The binder covers a surface of a rhodanese-related sulfurtransferase from Nitrosomonas that is made of a loop near the start of the chain, parts of two helices, and a loop running into a strand. It is a 94-residue minibinder that meets this surface with its third and fourth helices. All structures and changes in binding described here come from computation, and none has been measured.

Target sequence: MKKYLYALLCLFLPAVSAIATENTAPAEVMGAVTVDTAVAKRLYDQGNIFIDVRNLEYFNYEHIRGAKHLDVNSELFTAGDLNILAEKDQGVVFYCNGIHCLGSSKASKKAAEWGWFKIYYYREGFPKWKEAGYPTASFEYPESVAH

Starting binder: SEERARREEELIRELKKFAEDYKDIENPDIRRAVERFANDLKEAESIQDAAKALQKFAAAVFLAELDSDEDVDEEIEELFRERHELARKFFELL

Every substitution is in the binder. Each mutant is made from and compared with the reference, the best design so far, which at first is the starting binder.

In the binder, L66 rests against the target's V39 and R42, and F80 against its F117. Does L to I at position 66, with F to E at position 80, disrupt association with the target?

Prediction: Yes, association is severely disrupted. I66 lies against R42 and L43 and hydrogen-bonds to R42 through its own backbone, while E80 still touches F117. A carboxylate is probably a poor partner for that aromatic ring, but either substitution could be responsible.

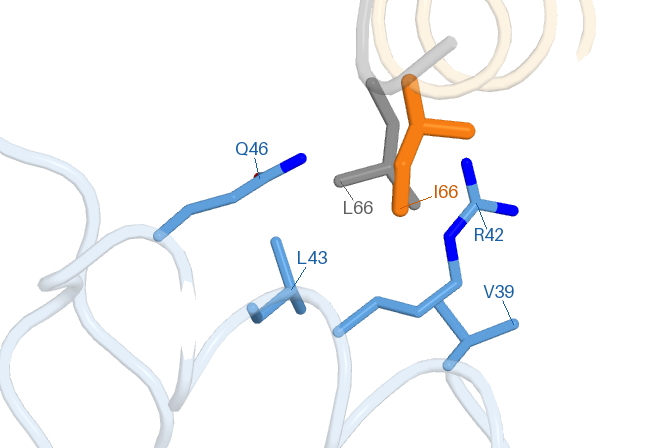
L to I at position 66 near V39, R42, L43 and Q46, with the old side chain gray, the new one orange and target residues blue. Here and below, any dashes link polar atoms that lie close in one sampled model; the text counts only contacts that most of the models share.

The binder's E77 forms a salt bridge with the target's K118, and F80 touches F117. With E to M at position 77 and F to M at position 80, does the mutant gain or lose affinity?

Prediction: It gains a great deal and becomes the reference. The salt bridge goes, but both methionines lie on F117, M80 also reaches K118, and the binder's H84 picks up the target's G31. Flexible, nonpolar chains may fit well around the ring and the lysine's hydrocarbon stem, though their separate contributions are unknown.

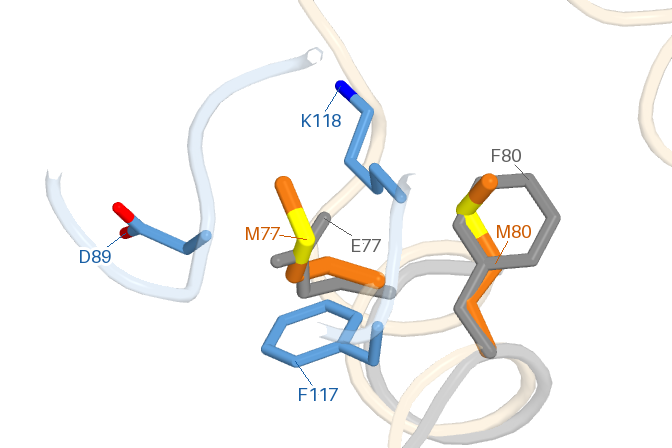
E to M at position 77 and F to M at position 80, with the target's D89, F117 and K118.

In this reference, L66 touches the target's R42 and L43, and its backbone hydrogen-bonds to R42 and Q46. How does L to Y at position 66 change affinity?

Prediction: It probably lowers it sharply. Y66 contacts V39 and R42, but the backbone hydrogen bonds disappear, as does the salt bridge from the binder's D67 to R42. The larger ring seems to unsettle the fit against this target helix.

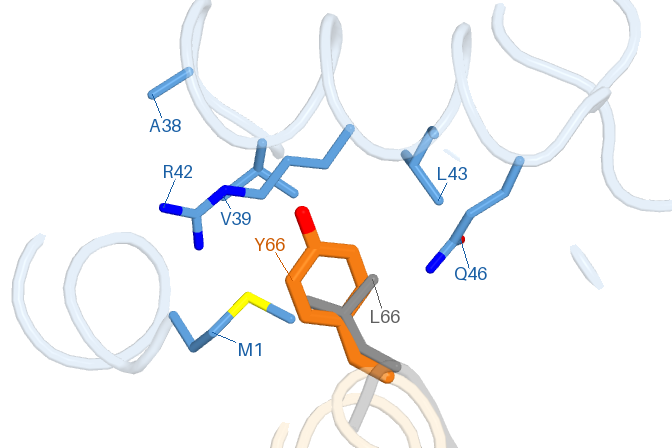
L to Y at position 66 near the target's V39, R42, L43 and Q46, with the old binder laid onto the new pose.

Consider Q to Y at position 55 with L to W at position 66. Q55 hydrogen-bonds to the backbone of the target's V29, G31 and A32 and touches M30, while L66 sits by R42, L43 and Q46. Does the pair raise, lower or preserve binding?

Prediction: It lowers binding greatly, and the binder cannot be placed reliably. Tyrosine lacks glutamine's amide, and tryptophan may crowd position 66, but the two effects cannot be separated.

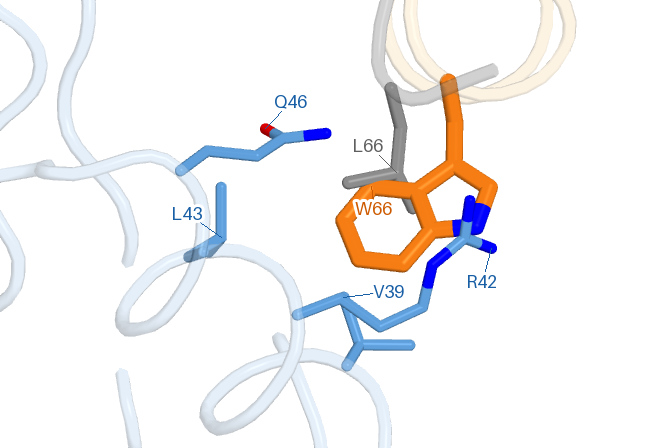
L to W at position 66 beside the target's V39, R42, L43 and Q46, with the mutant laid onto the earlier pose.

Besides L66 on the target's R42 and L43, the binder has R88 hydrogen-bonded to the backbone of E113. What does L to D at position 66, with R to Y at position 88, do to affinity?

Prediction: It lowers it steeply, leaving no trustworthy model of the complex. Aspartate removes a nonpolar contact, and tyrosine removes a positive group suited to a backbone carbonyl. Either loss might explain the result.

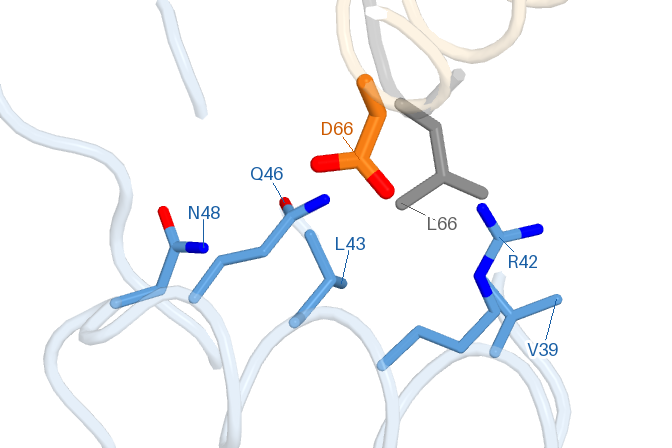
L to D at position 66 near the target's R42, L43 and Q46, with the mutant laid onto the earlier pose.

The binder's Q55 bonds to the backbone of the target loop from V29 to A32. Does Q to R at position 55 disrupt association?

Prediction: Yes, badly. R55 touches M30 and forms a salt bridge with E28, but the backbone bonds are gone. An exposed charge pair apparently cannot replace a compact amide, which both donates and accepts hydrogen bonds.

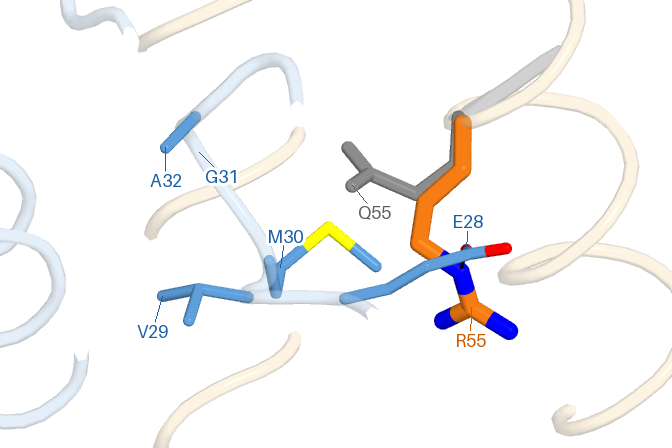
Q to R at position 55, with the target's E28 through A32.

The binder's H84 nestles among the target's G31, A112, G115, W116 and F117, hydrogen-bonding to the backbone of A112 and W116. Does the mutant with H to D at position 84 gain or lose affinity?

Prediction: It loses heavily, and no dependable binding arrangement emerges. Aspartate normally cannot donate a hydrogen bond, so it would probably hold an unsatisfied negative charge against backbone carbonyls.

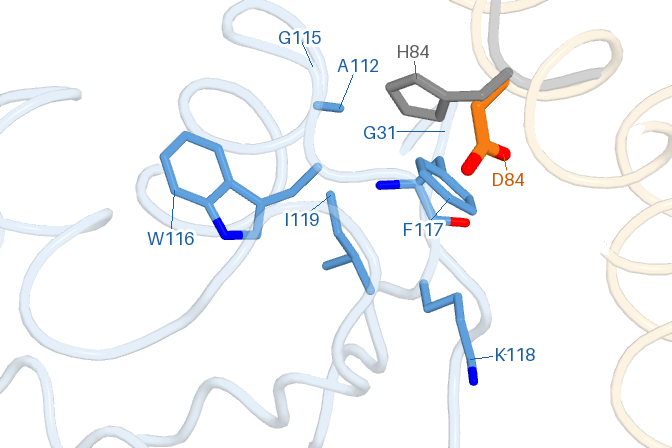
H to D at position 84 near the target's G31, A112, W116 and F117, with the mutant laid onto the earlier pose.

The binder's F91 lies against the target's M30, A112 and E113. How does F to M at position 91 change affinity?

Prediction: It probably raises it, and the mutant becomes the reference. M91 touches the same residues, so the contacts alone do not explain the gain. A flexible nonpolar chain may fit there more comfortably than a rigid ring.

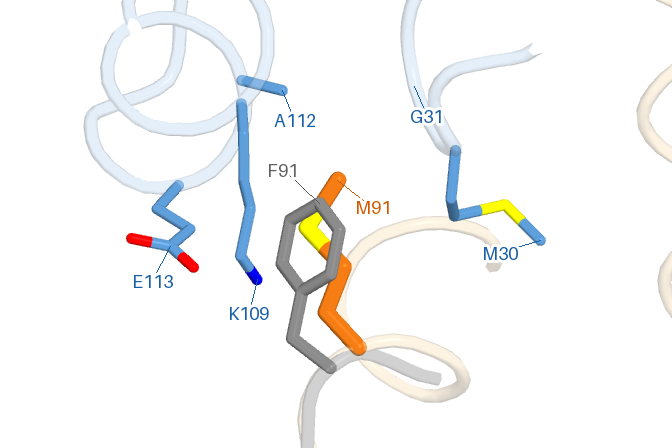
F to M at position 91, with the target's M30, G31, K109, A112 and E113.

Consider Q to R at position 55 again, now with M91 present and Q55 still bonded to the backbone of the target's V29, G31 and A32. Does it raise, lower or preserve binding?

Prediction: It lowers binding, though less drastically than before. R55 keeps only the M30 contact, and a new salt bridge from the binder's E65 to the target's K118 does not compensate. Loss of the amide is again the likely cause.

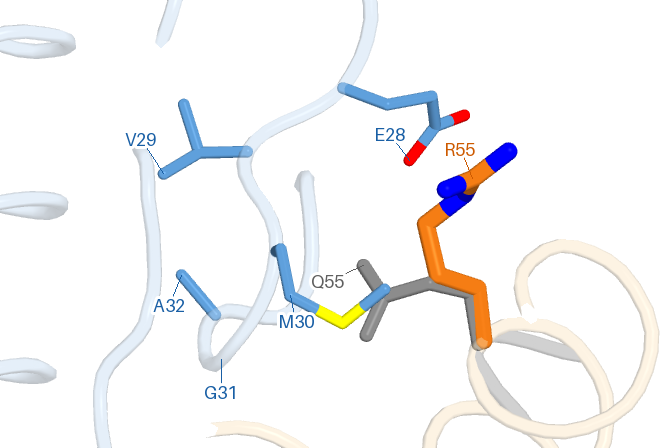
Q to R at position 55 beside the target loop from E28 to A32.

Given those same bonds from Q55 to the target loop, and its contact with M30, what does Q to N at position 55 do to affinity?

Prediction: It leaves it about unchanged, so Q55 stays. N55 touches M30 and hydrogen-bonds to E28 instead of the backbone. The binder's F62 trades the target's V35, V39 and L43 for K118, and L66 gains contact with Q46. A neutral amide here may matter more than its exact partners.

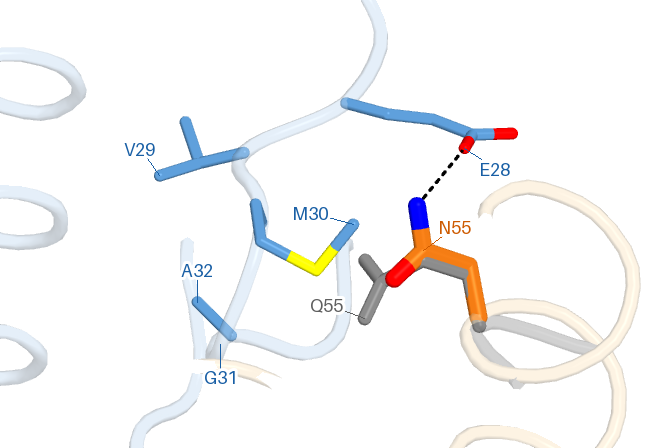
Q to N at position 55, with the target's E28, V29, M30, G31 and A32.

The binder's M91 sits on the target's M30, A112 and E113. Does M to Q at position 91 disrupt association?

Prediction: Yes, strongly. Q91 still touches M30 and hydrogen-bonds to its backbone, but leaves A112 and E113, while the binder's H84 loses G31. Glutamine is close to methionine in size, which suggests that this site needs nonpolar character.

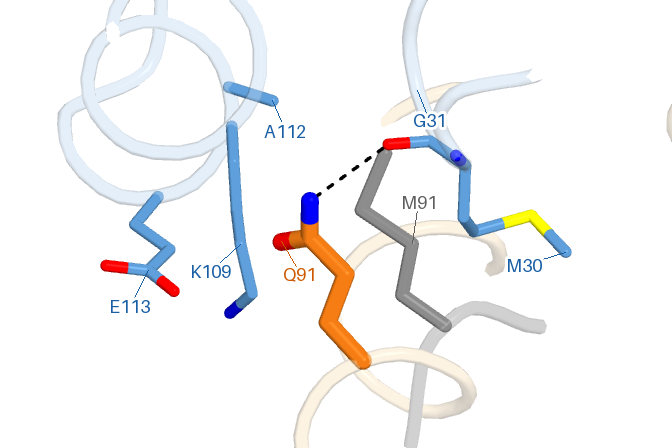
M to Q at position 91 among the target's M30, K109, A112 and E113.

The binder's R83 hydrogen-bonds to the backbone of the target's F117. With R to Y at position 83, is affinity gained or lost?

Prediction: Neither; it is roughly unchanged, and R83 is kept. Y83 lies against G31 and bonds to the backbone of G31 and A32, while the binder's F62 again shifts toward K118. One backbone attachment seems to stand in for another.

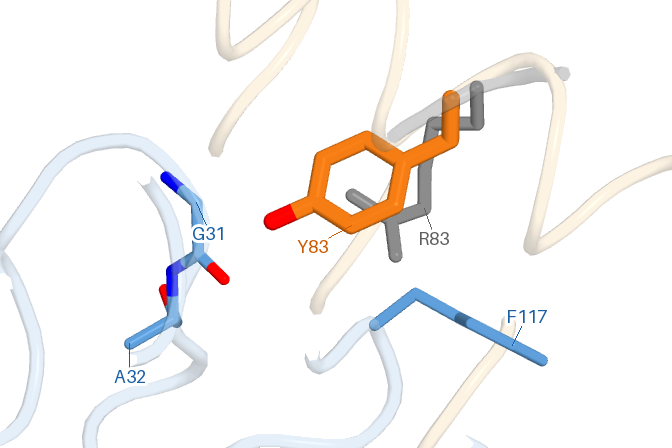
R to Y at position 83, with the target's G31, A32 and F117.

The binder's A59 only grazes the target's V33. How does A to V at position 59 change affinity?

Prediction: It probably makes little difference, and A59 remains. V59 is just as marginal to V33. The binder's M77 gains K118, while Q55 loses M30 and its bond to V29. The added bulk appears to find nothing useful to fill.

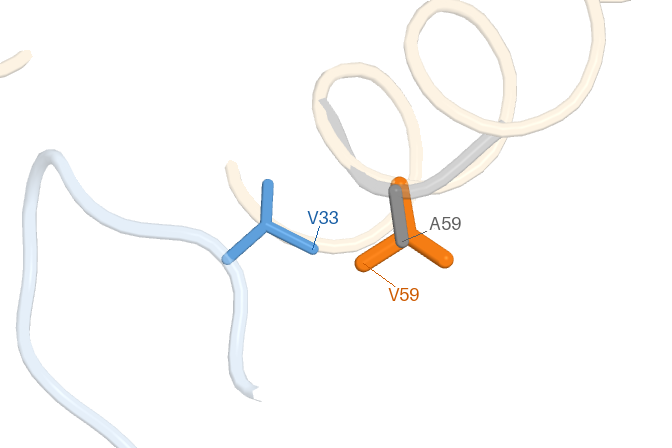
A to V at position 59 next to the target's V33.

Consider Q to R at position 55 with R to Y at position 88, which replace residues bonded to the target's backbone at V29, G31 and A32, and at E113, respectively. Do they raise, lower or preserve binding?

Prediction: They lower it greatly. R55 hardly reaches E28 and M30, and Y88 touches E113 without a hydrogen bond. The binder's H84 loses packing against G31 and W116, and A87 leaves M30. Since R55 is unfavorable alone, the tyrosine's share is uncertain.

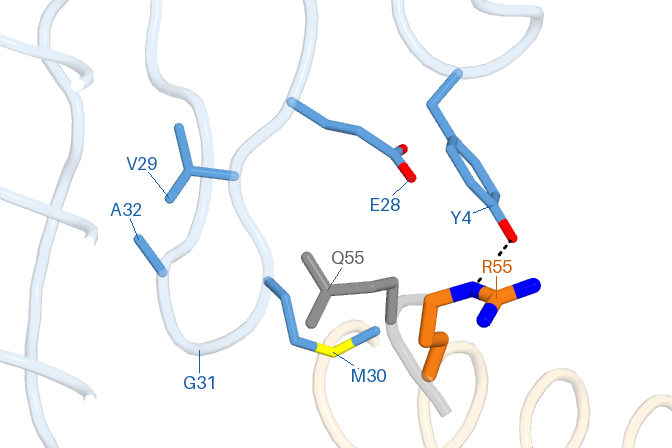
Q to R at position 55 near the target's Y4 and E28 through A32.

Q55 holds the target loop around G31, and H84 bonds to the backbone of A112 and W116. What does Q to R at position 55, with H to R at position 84, do to affinity?

Prediction: It lowers it drastically, and the binder's placement becomes uncertain. Arginine may be too long for the enclosed site at 84, but the accompanying R55 prevents a firm conclusion.

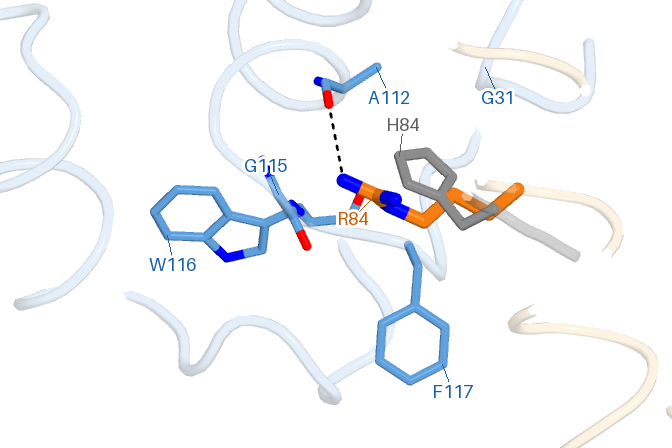
H to R at position 84 near the target's G31, A112, W116 and F117, with the mutant laid onto the earlier pose.

Along with those backbone bonds, the binder's H84 contacts the target's G31 and F117. Does H to N at position 84 disrupt association?

Prediction: No, association is promoted, and this mutant becomes the reference. N84 touches G31 and F117 and hydrogen-bonds to the backbone of G31 and W116, linking two target loops. The binder's R88 moves its backbone bond from E113 to A112, Q55 exchanges A32 for E28, and M77 gains K118. Asparagine resembles aspartate in shape, so being neutral and able to donate hydrogen bonds probably makes the difference.

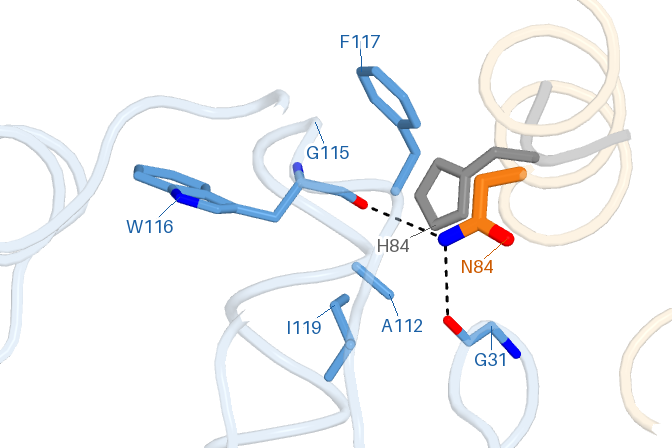
H to N at position 84, with the target's G31, A112, G115, W116 and F117.

The binder's F62 covers the target's V33, V35, V39, L43 and Y120, and M80 lies on F117 and K118. Does the mutant with F to Y at position 62 and M to D at position 80 gain or lose affinity?

Prediction: It loses a great deal, and the binder sits differently. Y62 hydrogen-bonds to N48 and touches K118 and Y120, while D80 finds no consistent partner. Both substitutions bring polarity to largely nonpolar sites, so either may be at fault.

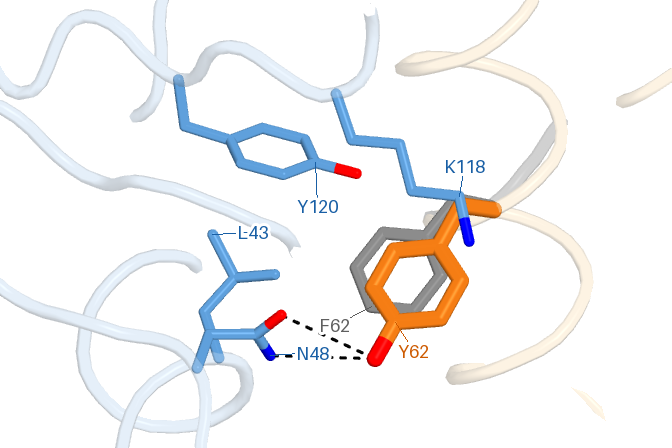
F to Y at position 62 near the target's L43, N48, K118 and Y120, with the old binder laid onto the new pose.

The binder's A58 makes only glancing contact with the target's V33. How does A to V at position 58 change affinity?

Prediction: It probably lowers it, so the reference stands. V58 merely brushes A32 and V33. The binder's Q55 gains backbone bonds to G31 and A32 but leaves M30, N84 loses packing against G31, and L66 loses its bond to Q46. The branched side chain may nudge the binder out of position, though these mixed changes give no clear cause.

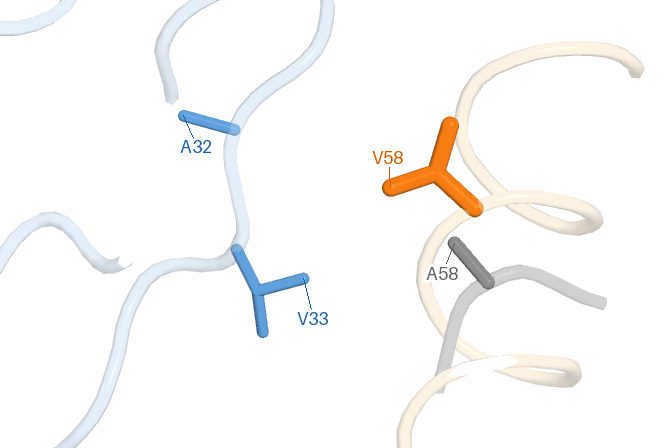
A to V at position 58, with the target's A32 and V33.

The best design overall carries E to M at position 77, F to M at position 80, H to N at position 84 and F to M at position 91. It is predicted to bind far better than the starting binder, and its interface is modelled with confidence.

Final binder: SEERARREEELIRELKKFAEDYKDIENPDIRRAVERFANDLKEAESIQDAAKALQKFAAAVFLAELDSDEDVDEEIMELMRERNELARKFMELL

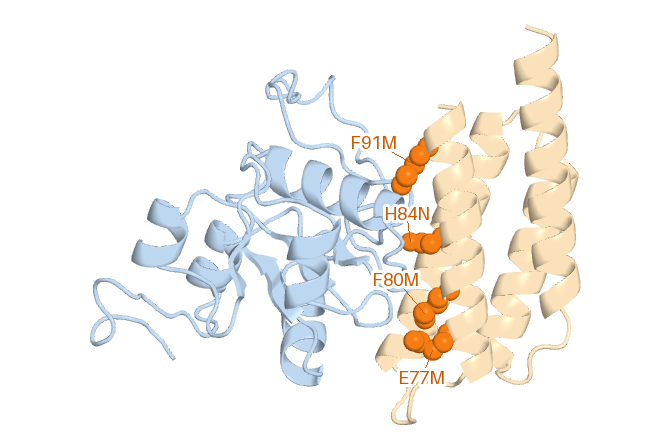
The whole final complex, with the target pale blue, the binder pale orange and side chains that differ from the start as orange spheres.

What does this target want from a binder? The predictions favor flexible nonpolar side chains on the fourth helix: methionines at 77 and 80, judged as a pair, over the target's F117 and K118, and methionine at 91 against M30 and A112. Between them, position 84 is best served by asparagine, a small neutral donor to the backbone of G31 and W116. On the third helix, they favor an amide at 55 beside the target's E28 and M30, and keeping F62 on the nonpolar patch around V33 and Y120, with L66 and D67 at R42. Positions 59 and 83 tolerate valine and tyrosine, respectively, without predicted gain.

The predictions argue against arginine at 55, valine at 58, tyrosine at 66, aspartate at 84 and glutamine at 91. Acidic residues at 80, tyrosine at 55, 62 or 88, arginine at 84 and the other replacements at 66 are also suspect, but appear only alongside another substitution. In these models, a new salt bridge or hydrogen bond is no assurance of tighter binding if it displaces an interaction that already suits the site.